Scientist: The target is an antibiotic biosynthesis monooxygenase from Pseudomonadota: MTTMVTLEFPMKDGMQSGFLELLGGALADTRAFDGCIKVETFSETDGSSVLLVEHWKSRKHQEAYFQWRIETGLVALIEPYMAGAPITKYYEIRAE

The starting nanobody, numbered sequentially along the chain, is: EVQLVESGGGLVQAGGSLRLSCVASGITDPLLDMAWYRQPPGNERDWVATIQGTALWYADSVKGRFTVSRDNAKNTLYLQMNSLEPEDTATYYCWDRLRDIWGQGTLVTVSS

A model of the two together, with the target as the first chain:
Amino acid sequence: MTTMVTLEFPMKDGMQSGFLELLGGALADTRAFDGCIKVETFSETDGSSVLLVEHWKSRKHQEAYFQWRIETGLVALIEPYMAGAPITKYYEIRAE
Amino acid sequence: EVQLVESGGGLVQAGGSLRLSCVASGITDPLLDMAWYRQPPGNERDWVATIQGTALWYADSVKGRFTVSRDNAKNTLYLQMNSLEPEDTATYYCWDRLRDIWGQGTLVTVSS
């Protein structure tokens, strides 16, 4: 079942732009990962967060992707930019 | 009713250690996504550490000194605090991020 996933990254003061550059380099691999349908990036206008809106073939596909990122060093890579851990939410796509 | 109760706070000398506990009651599911925050006197709550599945996240000010862990058999979240500094003085809160529930806090005072 196609799943929409939001991933919010709380930003340290002044770190949003550098984090967006990092994402620009990383999201090609995200989009190529098995089960990834779509990724859109949004920056909060006051610089306080970055939001990814993702569509995956299933929740399990996204969970496998995230596990792969953890195993390949995501925490060490992005923690210097973060004011908190990423916030993940899973949404069912509705017909309304 | 789900509740989180922190304990283990107290008065400690600079350079010392404390281990905080956060016990969840009224819960049957694992503690999967849990955080520690702290509120220094007269200030806002600051993020300290998060355990999110297998991922551990730390604020810069505590990295290398504090360790977050959990024991799901005991429904307990831990914060091991080493090399304590006077700036670590605060009320420490645990937060169940999935259930959006906060504990009442435990006070840590670090004297020089």
């Amino acid at each position: 079942m196609t799943t929409m996933v939001t991933l919010e990254f709380p930003m340290k003061d002044g770190m949003q732009s550098g984090f967006l550059e990092l994402l620009g380099g990383a999201l090609a691999d995200t989009r190529a990962f098995d089960g990834c349908i779509k990724v859109e990036t949004f920056s909060e206008t006051d610089g306080s967060s970055v939001l990814l809106v993702e569509h995956w073939k299933s929740r399990k596909h996204q969970e496998a992707y995230f596990q792969w990122r953890i195993e390949t060093g995501l925490v060490a890579l992005i923690e210097p930019y973060m004011a908190g851990a990423p916030i993940t939410k899973y949404y069912e796509i509705r017909a309304e | 009713e789900v509740q989180l109760v922190e304990s283990g706070g107290g008065l400690v000398q600079a350079g010392g250690s404390l281990r905080l506990s956060c016990v969840a009651s009224g819960i049957t599911d694992p503690l999967l996504d849990m955080a520690w925050y702290r509120q220094p006197p007269g200030n806002e709550r600051d993020w300290v550490a998060t355990i999110q599945g297998t991922a551990l996240w730390y604020a810069d000010s505590v990295k290398g000194r504090f360790t977050v862990s959990r024991d799901n058999a005991k429904n307990t979240l831990y914060l091991q605090m080493n090399s304590l500094e006077p700036e670590d003085t605060a009320t420490y809160y645990c937060w169940d991020r999935l259930r959006d529930i906060w504990g009442q806090g435990t006070l840590v005072t670090v004297s020089s």

Colleague: All structures and binding changes here are computer predictions, not laboratory measurements.

Scientist: What do Q52->Y in CDR2 and R97->Q in CDR3 do to the starting design?

Colleague: The predicted effect is strongly negative. Binder Q52 hydrogen-bonds to the backbone of target P86, and binder R97 to that of A85 and P86. The variant has no reliable placement, perhaps because both anchors change at once.

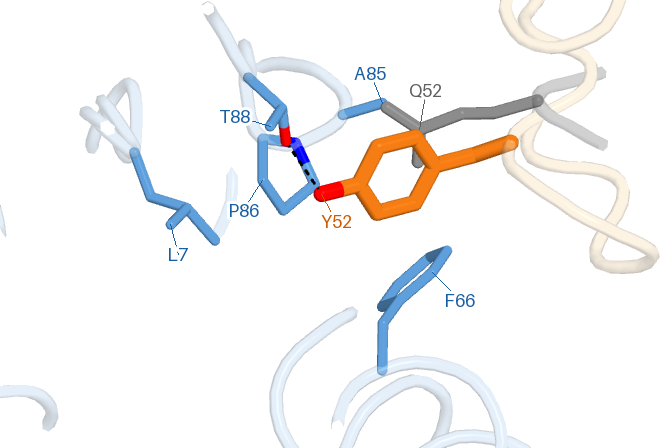
Q52->Y near target F66, P86 and T88, with the old side chain gray, the new one orange and target residues blue. Only one of the repeated predictions is pictured each time, with dashes for its possible hydrogen bonds; some don't hold up in repeat predictions, and the text doesn't count them.

Scientist: And T54->M with Y58->F, both in CDR2?

Colleague: That pair underperforms badly in silico. T54 only grazes target Q67 and I70, and methionine finds no lasting contact. F58 keeps the tyrosine's backbone hydrogen bond to target E79. Binder R97 loses its bond to target A85, but that hardly explains so large a drop.

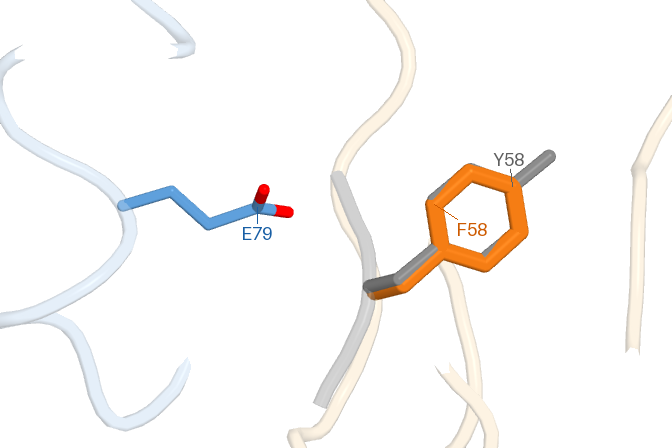
Y58->F beside target E79.

Scientist: What about L32->D in CDR1 and G53->Y in CDR2?

Colleague: This design is predicted to bind more tightly and becomes the reference. Position 32 makes no steady contact either way. Glycine 53 makes none either, whereas tyrosine lies against F66, Q67 and I70 on a target helix, a largely nonpolar patch that plausibly suits a ring. Binder Q52, W57 and L98 gain contact with target F66, M82 and Y90 respectively, although the hydrogen bonds to the E79 side of the site from Y58, and to target A85 from R97, disappear. Neither mutation can take sole credit.

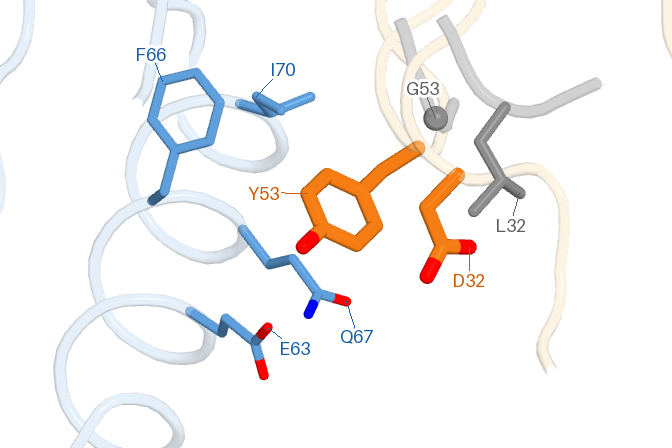
G53->Y and L32->D, with target F66, Q67 and I70.

Scientist: How do T54->N and W57->Q in CDR2 fare?

Colleague: They rank far lower, with no dependable model of the complex. T54 just brushes target I70, but W57 spreads across target V75, I78, E79, M82, A85 and P86. A smaller, polar glutamine probably cannot cover that mostly hydrophobic surface, though the asparagine may contribute.

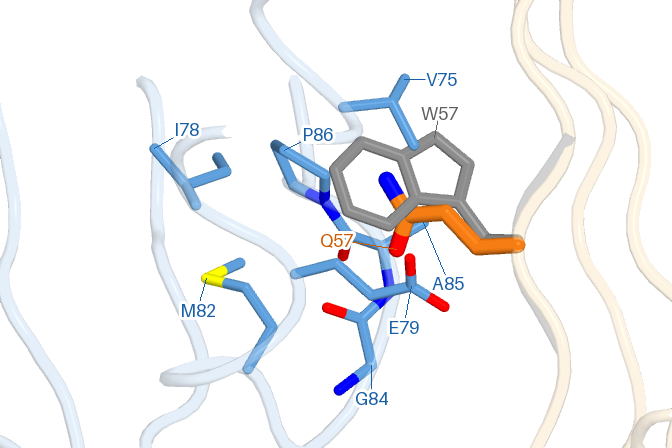
W57->Q, laid onto the earlier design's pose, among target V75, I78, M82 and P86.

Scientist: Suppose we take Q52->E and R97->W.

Colleague: The modelled interaction gets much weaker, and the binder's position becomes uncertain. In the reference, both residues hydrogen-bond to the backbone of target P86, while Q52 touches target F66 and R97 touches I87. Glutamate cannot donate a hydrogen bond as glutamine does, and tryptophan is bulky and rigid, so either could be responsible.

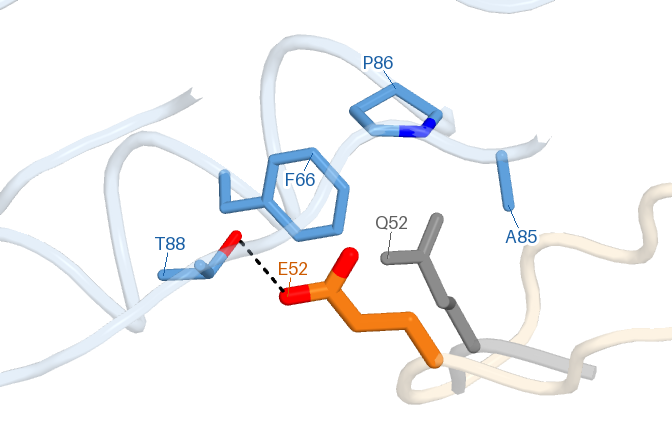
Q52->E near target F66, P86 and T88.

Scientist: What happens with Y53->P and A55->L in CDR2?

Colleague: The variant ranks lower. Proline gives up the tyrosine's contacts with target F66, Q67 and I70. Leucine keeps the alanine's contact with I70 and also reaches F66, but binder Q52 loses both F66 and its bond to target P86. Proline's constrained backbone or leucine's bulk may shift the loop.

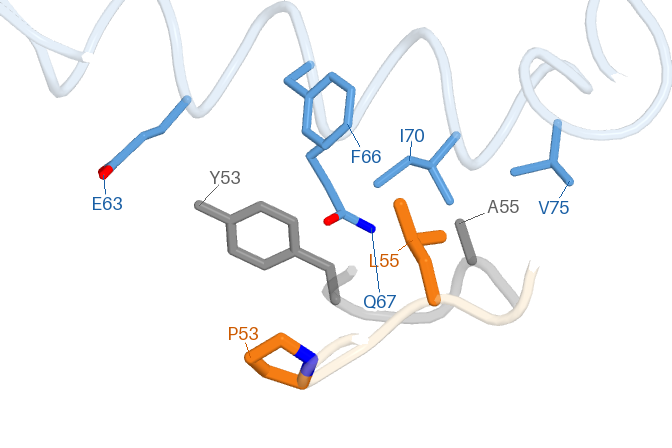
A55->L and Y53->P, with target F66, Q67 and I70.

Scientist: And Y53->G together with R97->Q?

Colleague: The predicted effect is about neutral, so the reference stays. Glycine loses the helix contacts, and Q97 still touches target I87 without the arginine's bond to P86. Binder Y58 regains its bond to target E79. Either the tyrosine matters less than its contacts suggest, or the glutamine offsets its loss.

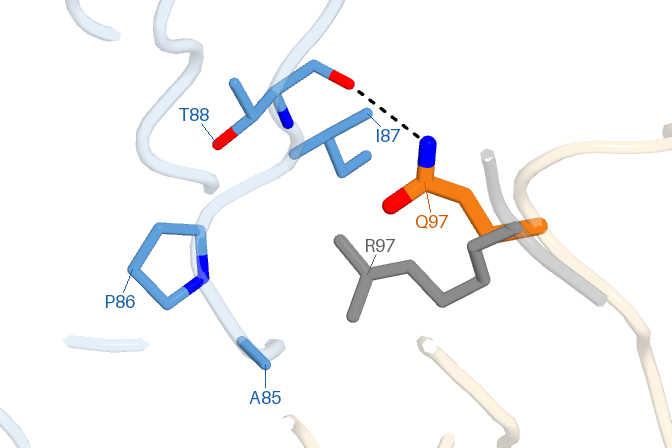
R97->Q beside target P86, I87 and T88.

Scientist: What does this step give: Y53->E with R97->W?

Colleague: It is predicted to bind far more weakly. E53 keeps only target F66 of the tyrosine's partners and sits near target E63, where like charges probably repel. W97 retains target I87 and bonds to the backbone of T88 instead of P86. Binder Q52 also switches from P86 to T88, so repulsion may be only part of the cause.

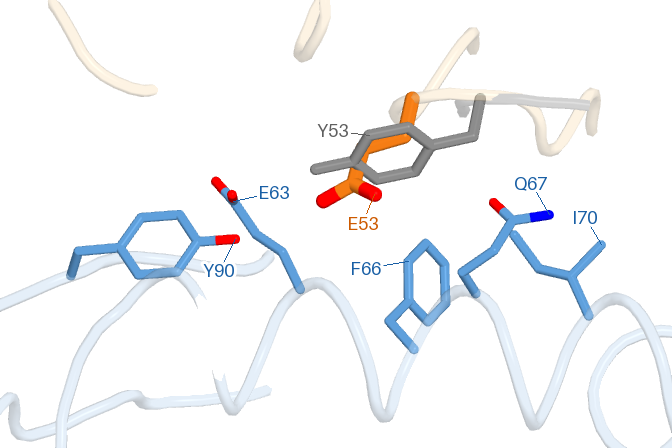
Y53->E near target E63, F66 and I70.

Scientist: How about Y53->Q and A55->I?

Colleague: This one underperforms in silico. Glutamine makes no lasting contact with the helix the tyrosine covers, and isoleucine merely keeps the alanine's contact with target I70. The extra bulk at 55 seems to add nothing that would replace the ring.

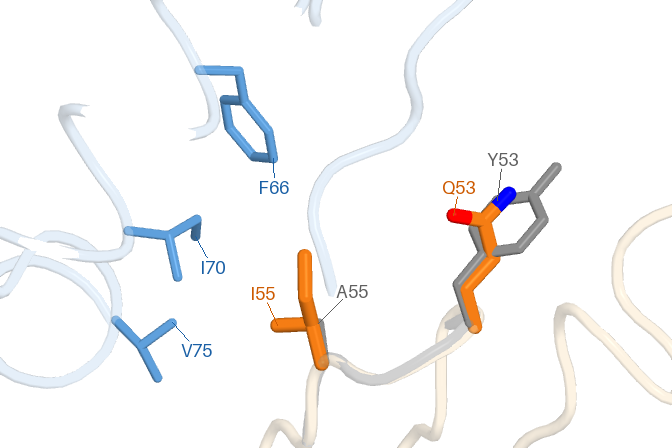
Y53->Q and A55->I near target F66, I70 and V75, with the old binder laid onto the new pose.

Scientist: Take Y53->R with L98->D in CDR3.

Colleague: The modelled interaction gets weaker. Arginine could in principle pair with target E63, but it only skims E63, F66 and Y90 in place of the tyrosine's helix contacts. Aspartate loses the leucine's contact with target Y90. Giving up nonpolar contact at both sites may explain the decline.

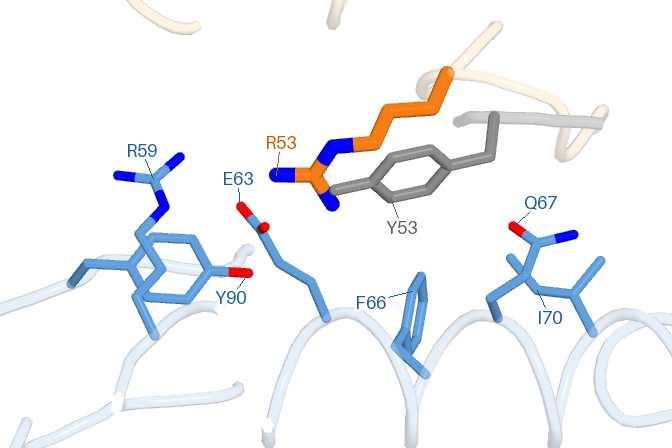
Y53->R near target E63, F66 and Y90.

Scientist: And Y53->I with L98->Y?

Colleague: The design ranks much lower. Isoleucine holds target F66 but not Q67 or I70, and Y98 fails to keep the leucine's contact with target Y90. Being hydrophobic or aromatic is apparently not enough, though these losses don't fully explain the size of the fall.

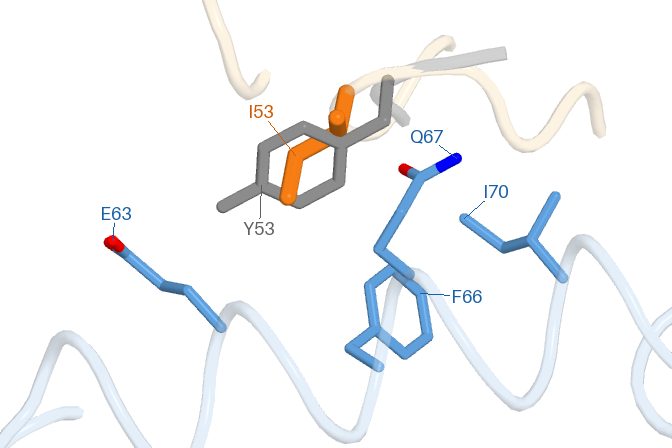
Y53->I with target F66, Q67 and I70.

Scientist: What comes of T50->I and Q52->Y in CDR2?

Colleague: Much weaker binding is predicted. Isoleucine touches target A85 as threonine does. Tyrosine keeps target F66 but lacks the glutamine's bond to the P86 backbone, while binder A55 and L98 lose target I70 and Y90. The larger side chains may push the surfaces out of register.

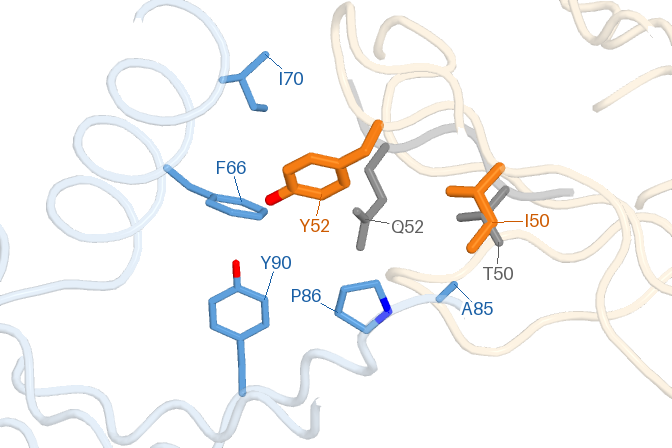
Q52->Y and T50->I, with target F66, A85 and P86.

Scientist: What about T54->V and L56->I, also in CDR2?

Colleague: The predicted effect is sharply negative, and no trustworthy pose emerges. T54 and L56 only brush target I70 and V75, so contacts don't explain it. Each pair that replaces T54 has fallen steeply, hinting that threonine supports the loop's shape, but that mutation is never alone.

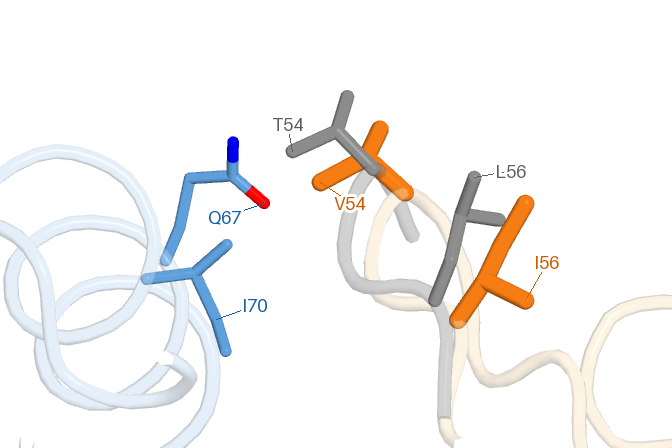
T54->V and L56->I near target Q67 and I70.

Scientist: And R97->Q combined with L98->D?

Colleague: That combination outperforms the reference in silico and replaces it. Q97 trades the arginine's hold on target P86 and I87 for a hydrogen bond to the backbone of T88. D98 loses target Y90 and only grazes target R59, so there is no clear salt bridge. The glutamine's amide may suit the strand's backbone, but the contacts don't settle which mutation helps.

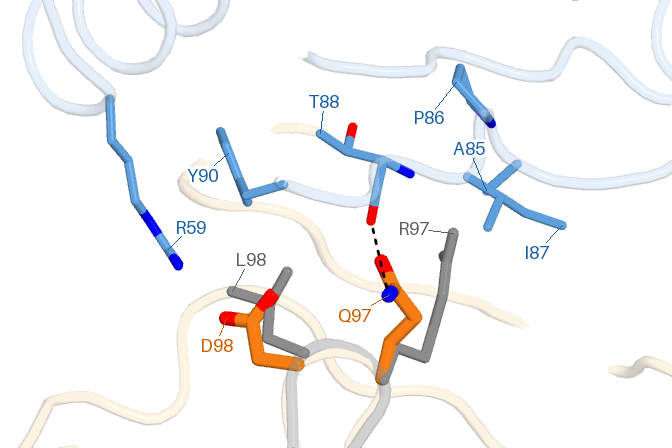
R97->Q and L98->D, with target R59, P86, T88 and Y90.

Scientist: From there, what do T50->S and D98->F do?

Colleague: The modelled interaction gets stronger, and this becomes the reference. Serine touches target A85 more lightly than threonine. Phenylalanine swaps the aspartate's faint contact with target R59 for a seat against T88 and Y90, a plausible fit for a nonpolar ring. Binder Q97 adds target I87, and Y58 bonds to target E79 again. The gain belongs to the pair.

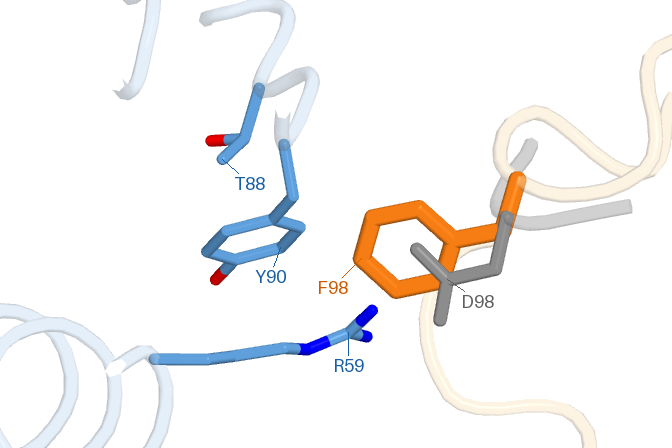
D98->F near target R59, T88 and Y90.

Scientist: How do Q97->E and F98->D compare?

Colleague: They rank far lower. Glutamate still touches target I87 but loses the bond to the T88 backbone, and aspartate abandons T88 and Y90. Binder Y53 also loses target F66 and I70. Since D98 is tolerated next to Q97 in an earlier reference, the missing amide or the adjacent negative charges are plausible causes.

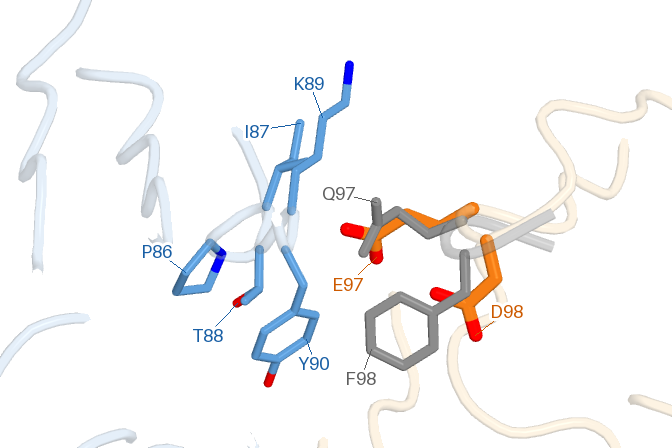
Q97->E and F98->D along target I87, T88 and Y90.

Scientist: And L56->E with F98->L?

Colleague: Predicted binding is essentially unchanged, and the reference stands. Position 56 stays at the margin, with glutamate skimming target V75 as leucine does. L98 keeps target Y90 but not T88, and binder Y58 loses its bond to target E79. A ring at 98 therefore seems optional.

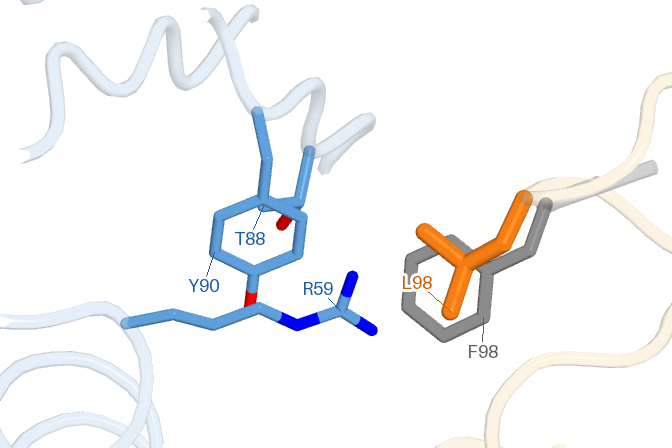
F98->L beside target T88 and Y90.

Scientist: Which design comes out best overall?

Colleague: The one carrying L32->D, T50->S, G53->Y, R97->Q and L98->F. It ranks far higher than the start, with a confidently predicted interface: EVQLVESGGGLVQAGGSLRLSCVASGITDPLDDMAWYRQPPGNERDWVASIQYTALWYADSVKGRFTVSRDNAKNTLYLQMNSLEPEDTATYYCWDQFRDIWGQGTLVTVSS

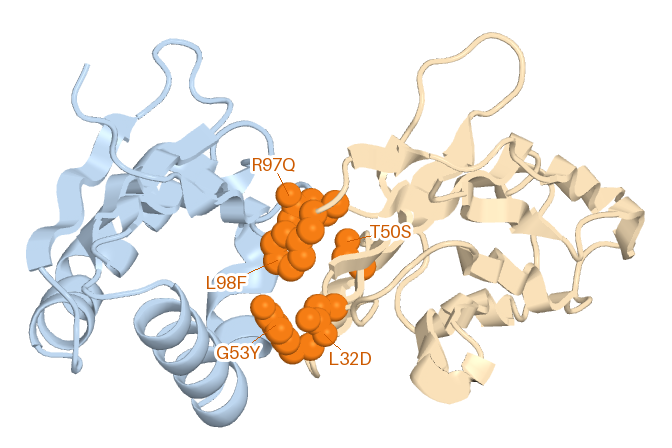
The final complex, with the target pale blue, the binder pale orange and side chains that differ from the start as orange spheres.

Scientist: So what does this target want from a binder?

Colleague: The predictions favor broad nonpolar coverage anchored by backbone hydrogen bonds. Binder W57 supplies a large aromatic surface against target L74, V75, I78, E79, A85 and P86. Y53 covers target F66, Q67 and I70, with a small A55 alongside. Neutral amides suit positions 52 and 97, bonding to the backbone of target P86 and T88, and phenylalanine or leucine at 98 meets target Y90. In the framework, W47 rests against target A83 and G84, while D60 and K63 form salt bridges with target K12 and E79, though none of these framework positions is varied.

The models disfavor replacing Q52, T54 or W57, enlarging A55, placing an acid at 53 near target E63, and putting tryptophan or glutamate at 97 or tyrosine at 98. Every step changes two residues, so these single-position preferences remain inferences.